Interviewer: The target is a polymerase beta nucleotidyltransferase domain-containing protein from Thermofilum.

Target sequence: MLDGSSKGRRPFAVSGELRERVLSQLKAALEARREVLLAVAFGSFVERSLARDVDVAVYLPGGADILEAAAYAEGLSRKLSKLVGLPVDVVVLNFAGEGLLMRAMLKGRPLVVRDLRLATGLYLLALEVRNVFVLGEPK

Starting minibinder sequence: MTDEEDERALGRQIRAGARMIEILIRLEELEKKGEEDSEEAKELREEFFINLQEFGDAYMRRLKYQFEKAKRQ

Co-folded model of the target and the binder:
Amino acid sequence: MLDGSSKGRRPFAVSGELRERVLSQLKAALEARREVLLAVAFGSFVERSLARDVDVAVYLPGGADILEAAAYAEGLSRKLSKLVGLPVDVVVLNFAGEGLLMRAMLKGRPLVVRDLRLATGLYLLALEVRNVFVLGEPK
Amino acid sequence: MTDEEDERALGRQIRAGARMIEILIRLEELEKKGEEDSEEAKELREEFFINLQEFGDAYMRRLKYQFEKAKRQ
Repeated sequence: MLDGSSKGRRPFAVSGELRERVLSQLKAALEARREVLLAVAFGSFVERSLARDVDVAVYLPGGADILEAAAYAEGLSRKLSKLVGLPVDVVVLNFAGEGLLMRAMLKGRPLVVRDLRLATGLYLLALEVRNVFVLGEPK
Repeated sequence: MTDEEDERALGRQIRAGARMIEILIRLEELEKKGEEDSEEAKELREEFFINLQEFGDAYMRRLKYQFEKAKRQ
């Protein structure tokens, strides 16, 4: 079920206590996965007091194709959802478009930061994308 | 945004950058001691990312201000 996890979902309140408890659980689970080079929580769960799910972006080592990455993300979503008792939607940054990259890197809460060079590079790329939108030549 | 607000953003940018440098120095020390997988090292890498975000946000606000200011001449 590709997008069935978000259908029919009821929103839930996100207190500071709930947010930090869930982020701590996610950190521990994702740190145990050596292939996860970077992980951030992003979206309404970390930005607002009401959410329908928990969005998690991960960066994997090179070499996996998009289908393998999608299968990995789907499996990880199910495991993390069971762990925290809330719908968790995992997406893979390796193939991210500009919008996802910006949302995850500019406002995301870090869960795993295994490689500082990778994290810095992805952040700077997201910042450059934002600069194009903000400072683009009007003529 | 005013010149005063721009100066405060510069202050935030400098503080975030200074903390990032401190973190890099400490992480190098931990690596030399074989403690790169310690809880302290993991927390410092997360804190580095948070400060990177603060640095970049301040940078963007200041850049936008300077761009808008230059357009008014």

All structures and outcomes here are computed predictions, untested by experiment.

How does the binder fare with F49E+L52M+Q53M+F67E?

Designer: It is a far poorer predicted binder, and cannot be placed reliably on the target. In the starting design, our baseline, F49 rests against target V40, M105, P110 and A119, while Q53 hydrogen-bonds to the target backbone at M105 and G108. Putting a charge in that hydrophobic patch and removing the amide could both hurt, but the mutations aren't separated.

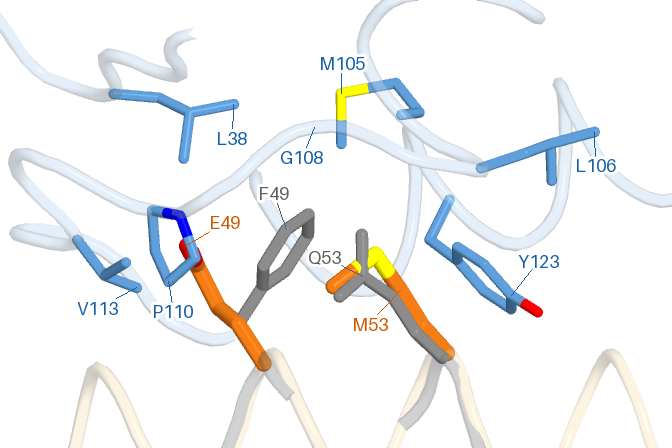
F49E and Q53M overlaid on the earlier pose, with old side chains gray, new ones orange, and target residues including M105, G108 and P110 blue. Dashes in these pictures mark polar contacts in a single prediction; the description keeps to bonds found in a majority of the models.

Interviewer: What does E46V do?

Designer: Predicted affinity rises, and this becomes the baseline. Binder E46 makes a salt bridge with target K27 but also lies near the negative target E31. Valine gives up the bridge and keeps the contact with target P110, while binder F49 trades target V40 for Y123. Relief from charge repulsion may outweigh the lost bridge.

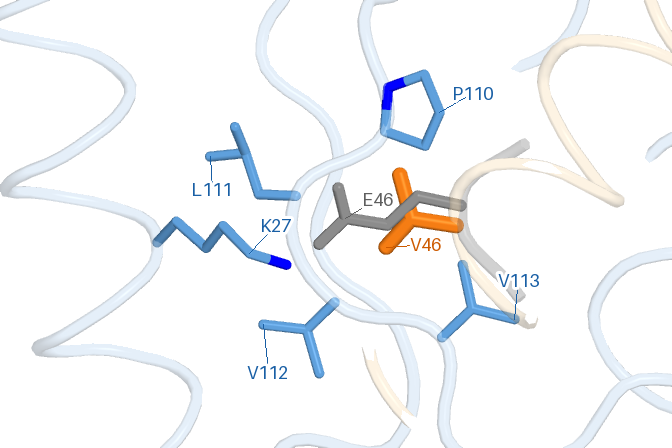
E46V with target K27, P110 and V113.

Interviewer: And D37E?

Designer: Predicted affinity is essentially unchanged, so the baseline stays. Neither acid makes a lasting target contact from this binder loop.

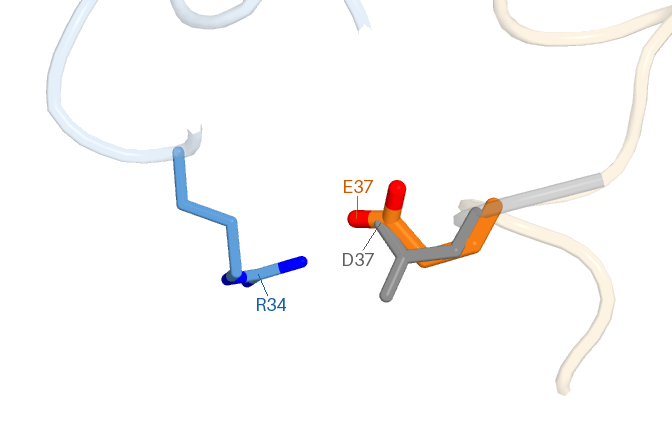
D37E with target R34.

Interviewer: What about L27S+E43D+R45T+V46R?

Designer: That is a large predicted loss, leaving the binding pose uncertain. Binder R45 normally hydrogen-bonds to the backbone of target V113 and lies along V113, R114 and L116. Threonine may be too short to replace it, and arginine at binder position 46 could repel target K27.

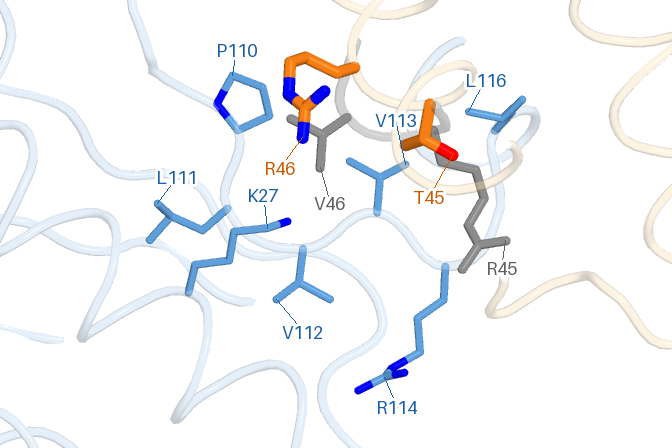
R45T and V46R with target K27, P110, V113 and L116.

Interviewer: What happens with Q53D?

Designer: Predicted affinity falls steeply, and no dependable complex emerges. Binder Q53 leans on target Y123 and bonds to the backbone of target M105 and G108. Aspartate is shorter and its charged side chain cannot donate hydrogen bonds, so I infer that glutamine's reach and amide chemistry matter here.

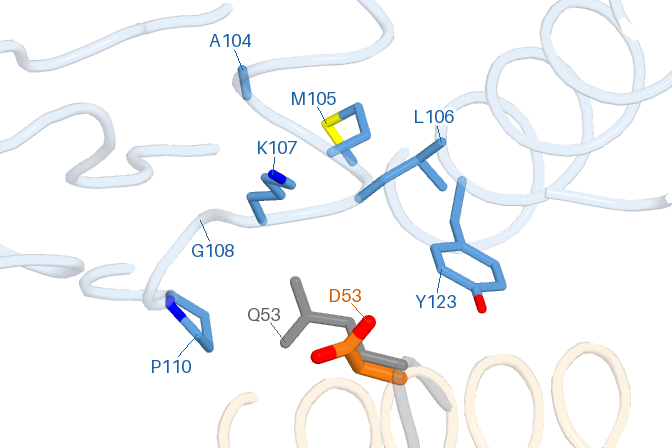
Q53D with target M105, G108 and Y123.

Interviewer: How does D37E+L63K+K64Y+F67H compare?

Designer: It is a better predicted binder, and all four mutations are carried forward. In the outgoing baseline, positions 63, 64 and 67, late in the binder's second helix, have no consistent target contact. Now K63 forms a salt bridge with target E137, K63 and H67 meet target L135, and Y64 covers target V134. Binder E37 still makes no regular contact. The helix changes probably supply the gain, though none can be singled out.

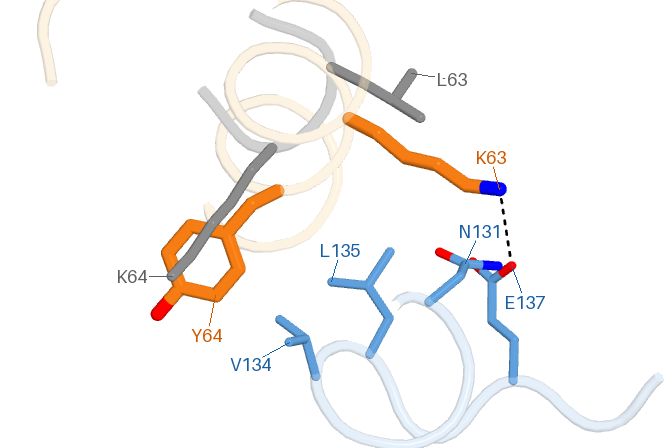
L63K and K64Y with target V134, L135 and E137.

Interviewer: What comes of K42F+R45S+F48Y+I50E?

Designer: This mutant is expected to be a weaker binder. S45 still touches target V113 but loses arginine's backbone hydrogen bond and its contacts with target R114 and L116. F42 only grazes target E31, and E50 sets a charge against target P110. Those changes seem to outweigh a new hydrogen bond from Y48 to target T120 and a salt bridge from binder E37 to target R34.

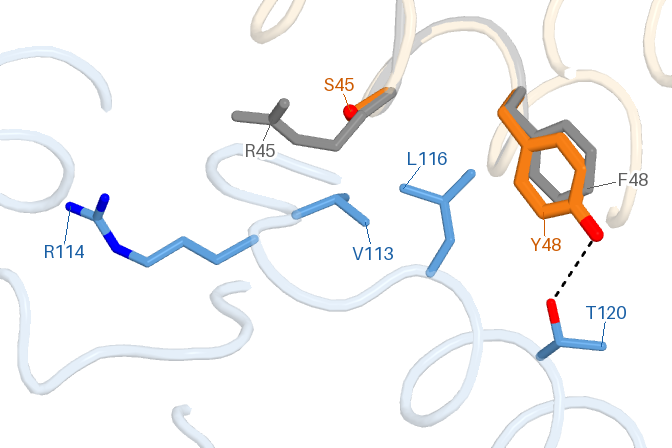
R45S and F48Y with target V113, R114, L116 and T120.

Interviewer: And L27V+F48W+F49H+Q53H?

Designer: The set is predicted to be very harmful, with no trustworthy pose. Histidine is more polar than binder F49, which sits among target M105, P110, A119 and Y123, and its ring may not reproduce the hydrogen bonds of binder Q53. Either could contribute.

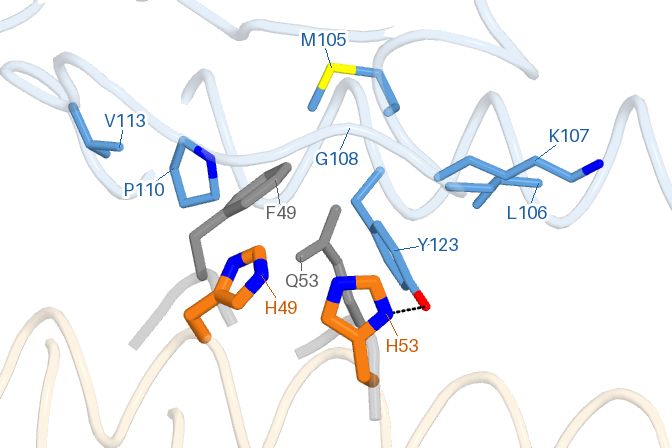
F49H and Q53H with target M105, G108, P110 and Y123.

Interviewer: Where does F49E+I50S+L52F+G56M land?

Designer: It is a much poorer predicted binder, and its placement is unresolved. Binder F49 and I50 both cover target P110, and glutamate and serine would strip away that hydrophobic cover. Larger side chains at binder positions 52 and 56 might also crowd target Y123.

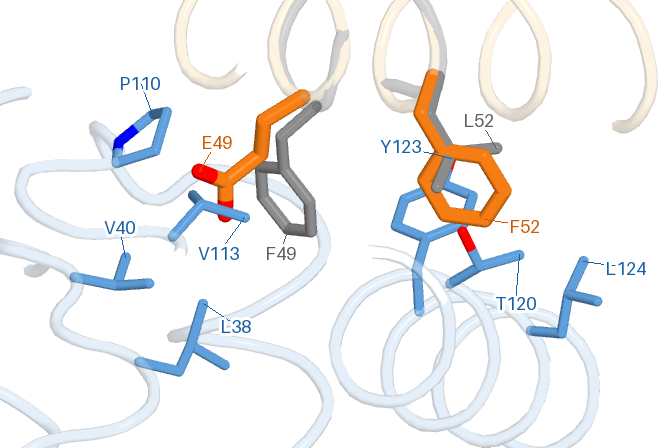
F49E and L52F overlaid on the earlier pose, with target P110, T120 and Y123.

Interviewer: What does L52R do?

Designer: It brings a large predicted loss by itself. Binder L52 nestles against T120 and Y123 on a target helix, and with arginine there is no reliable pose. A long, charged side chain probably fits poorly where a compact hydrophobic one sits.

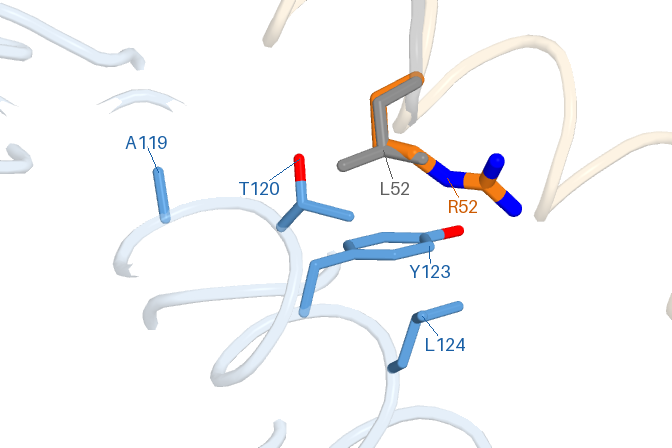
L52R with target A119, T120, Y123 and L124.

Interviewer: How about L27A+F48Y+G56A+D57E?

Designer: Predicted affinity drops sharply, and the complex becomes uncertain. In the baseline, binder F48 rests on target L116, L27 brushes it, and D57 pairs with target R130. Binder G56 lies just beside target Y123 and L127, so even an added methyl group might crowd them. That is a guess, since the contacts don't clearly explain so large a fall.

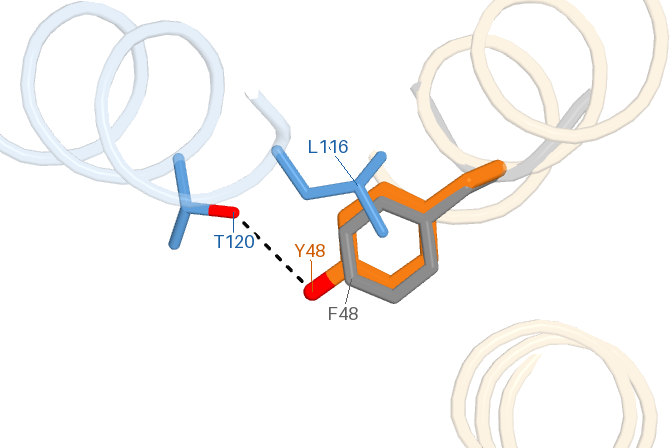
F48Y with target L116 and T120.

Interviewer: What is the outcome for R45V+F48L+Q53K+M60Q?

Designer: It is expected to be a far weaker binder, with no settled pose. The mutant replaces R45 and Q53, which bond to the target backbone, along with M60, which spans target L127, R130 and N131. Several supports probably go at once.

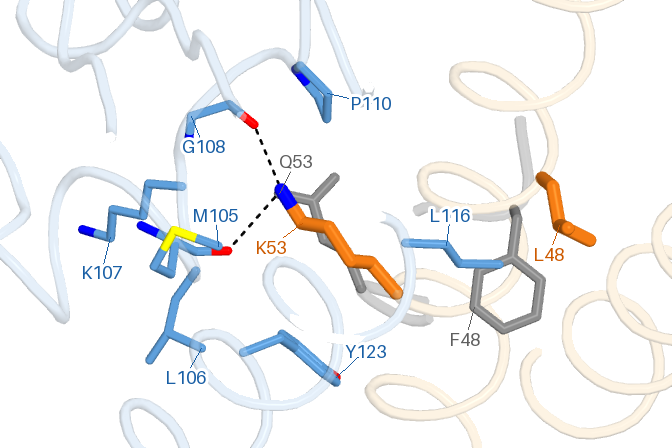
Q53K and F48L with target M105, G108, L116 and Y123.

Interviewer: And for L27I+R45I+F48L+Q53Y?

Designer: A heavy predicted loss, without a credible pose. Isoleucine cannot make the side-chain hydrogen bond of binder R45, and tyrosine may be too bulky for the place Q53 fills beside target Y123.

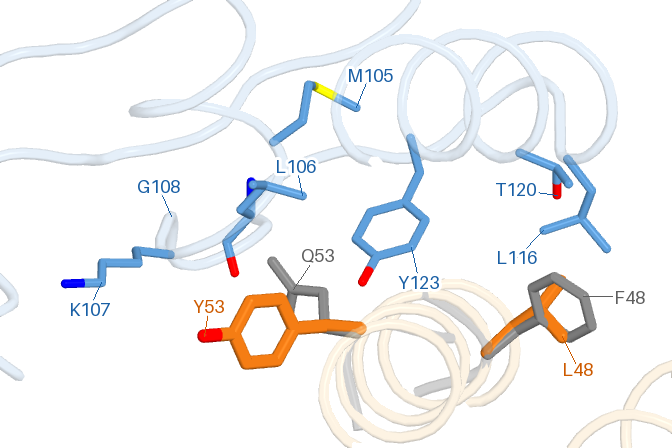
Q53Y and F48L overlaid on the earlier pose, with target M105, G108, L116 and Y123.

Interviewer: What does D57E do alone?

Designer: It is predicted to be harmless but no help, so it isn't kept. Binder D57 has a salt bridge with target R130, whereas E57 here merely skims target Y123. That bridge appears dispensable.

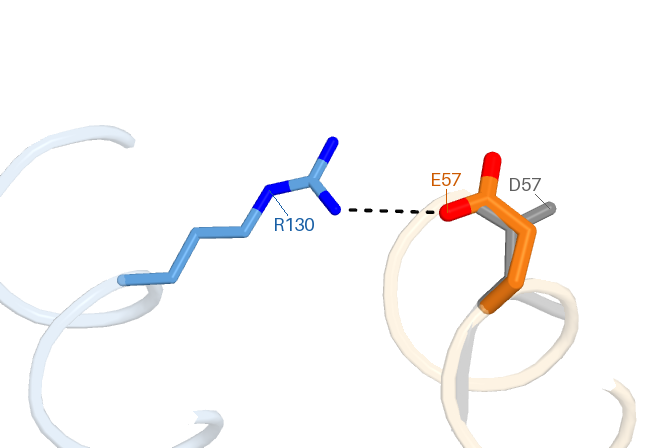
D57E with target R130.

Interviewer: How does I14L+D57E+A58L+Q66R fare?

Designer: It gives a predicted gain and becomes the baseline. This time E57 retains the salt bridge with target R130. Binder positions 14, 58 and 66 have no persistent target contact before or after, so the contacts don't explain the gain. Better packing or helix stability within the binder is one possibility.

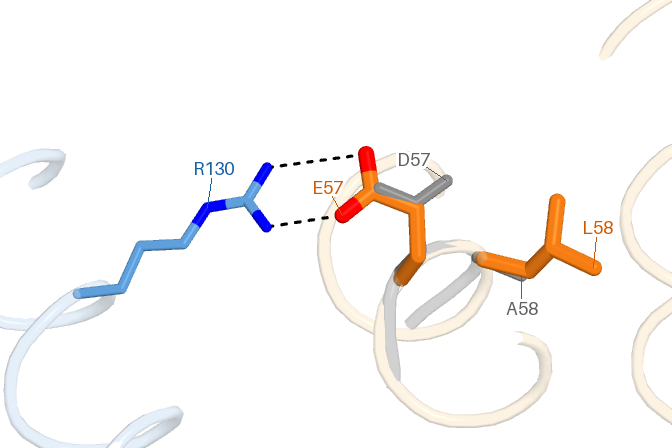
D57E and A58L with target R130.

Interviewer: What about R45M+Q53E+Y59R+M60I?

Designer: Predicted affinity falls a long way, and the binder has no clear placement. Glutamate has nearly the shape of binder Q53 but lacks its amide donor, which fits the idea that bonding to the target backbone matters. However, R45's bond to target V113 would go too, and binder positions 59 and 60 change beside target L127, so the cause isn't isolated.

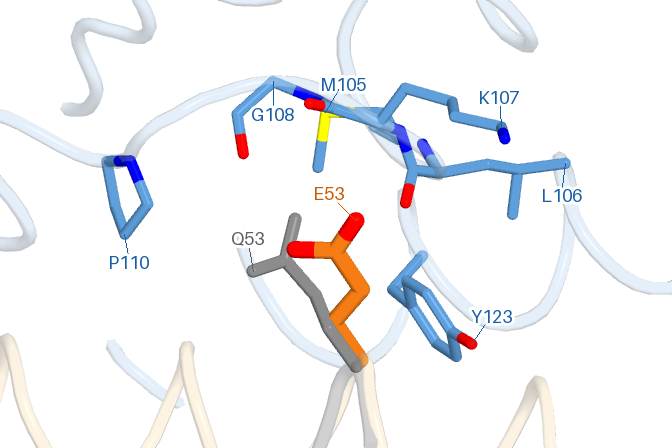
Q53E overlaid on the earlier pose, with target M105, G108 and Y123.

Interviewer: What happens with E37Y+E39M+L52M+K63R?

Designer: It is a poorer predicted binder. M52 preserves leucine's contacts with target T120 and Y123, and M39 removes a negative charge near target E31. R63 keeps the hydrogen bond that K63 makes to target N131 in this baseline, but both it and binder H67 come away from target L135. Looser contact there may account for the loss.

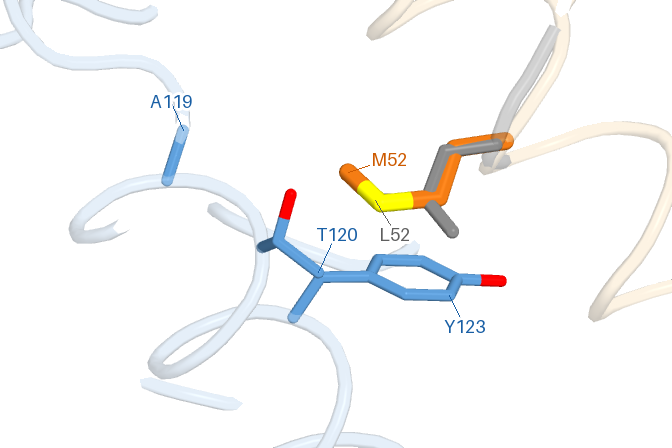
L52M with target A119, T120 and Y123.

Interviewer: And D6E+E57F+M60E+R72K?

Designer: The combination is predicted to be strongly harmful. The salt bridge with target R130 moves from binder position 57 to E60, which still meets target L127 but no longer N131. Binder Q53 loses a hydrogen bond with target Y123, K63 loses its bond to target N131, and Y64 leaves target V134. Binder positions 6 and 72 stay out of contact, so I suspect the changes at 57 and 60 unsettle the helix's fit.

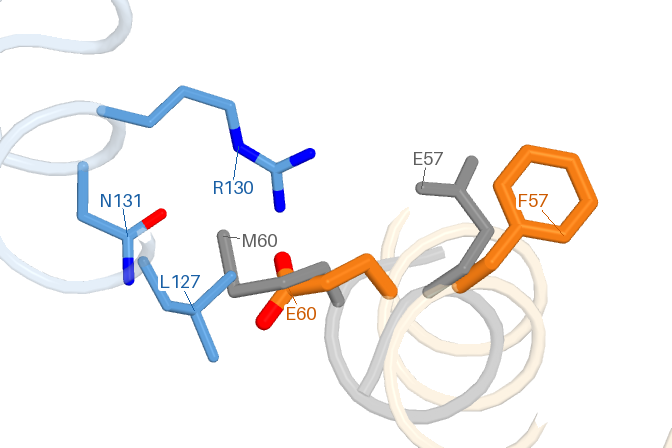
M60E and E57F with target L127, R130 and N131.

Interviewer: Which design is best overall?

Designer: The one carrying I14L+D37E+E46V+D57E+A58L+L63K+K64Y+Q66R+F67H. It is a far better predicted binder than the starting design, with a confidently modelled interface.

Its sequence is: MTDEEDERALGRQLRAGARMIEILIRLEELEKKGEEESEEAKELRVEFFINLQEFGELYMRRKYYRHEKAKRQ

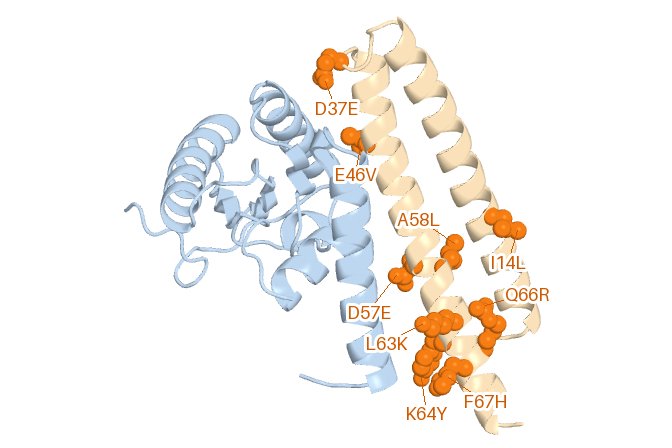
The whole final complex, with the target pale blue, the binder pale orange and side chains that differ from the start as orange spheres.

Interviewer: What does this target want from a binder?

Designer: The predictions favor a helix with a hydrophobic face and hydrogen bonds to the target backbone. Single mutations make the clearest case for glutamine at binder position 53, reaching target M105 and G108, and a nonpolar residue such as leucine at 52, against target T120 and Y123. Combined mutants suggest keeping binder F49 in the patch around target P110, I50 beside it, R45 bonded to target V113, F48 on target L116 and M60 on target L127.

Toward the edges, the predictions prefer valine to glutamate at binder position 46, and favor K63, Y64 and H67 as a group against target N131, V134 and L135. Either acid serves at binder position 57. They argue against putting charge on the hydrophobic face, as at 49 or 52, and against replacing Q53, since every mutant that does so shows a large predicted loss.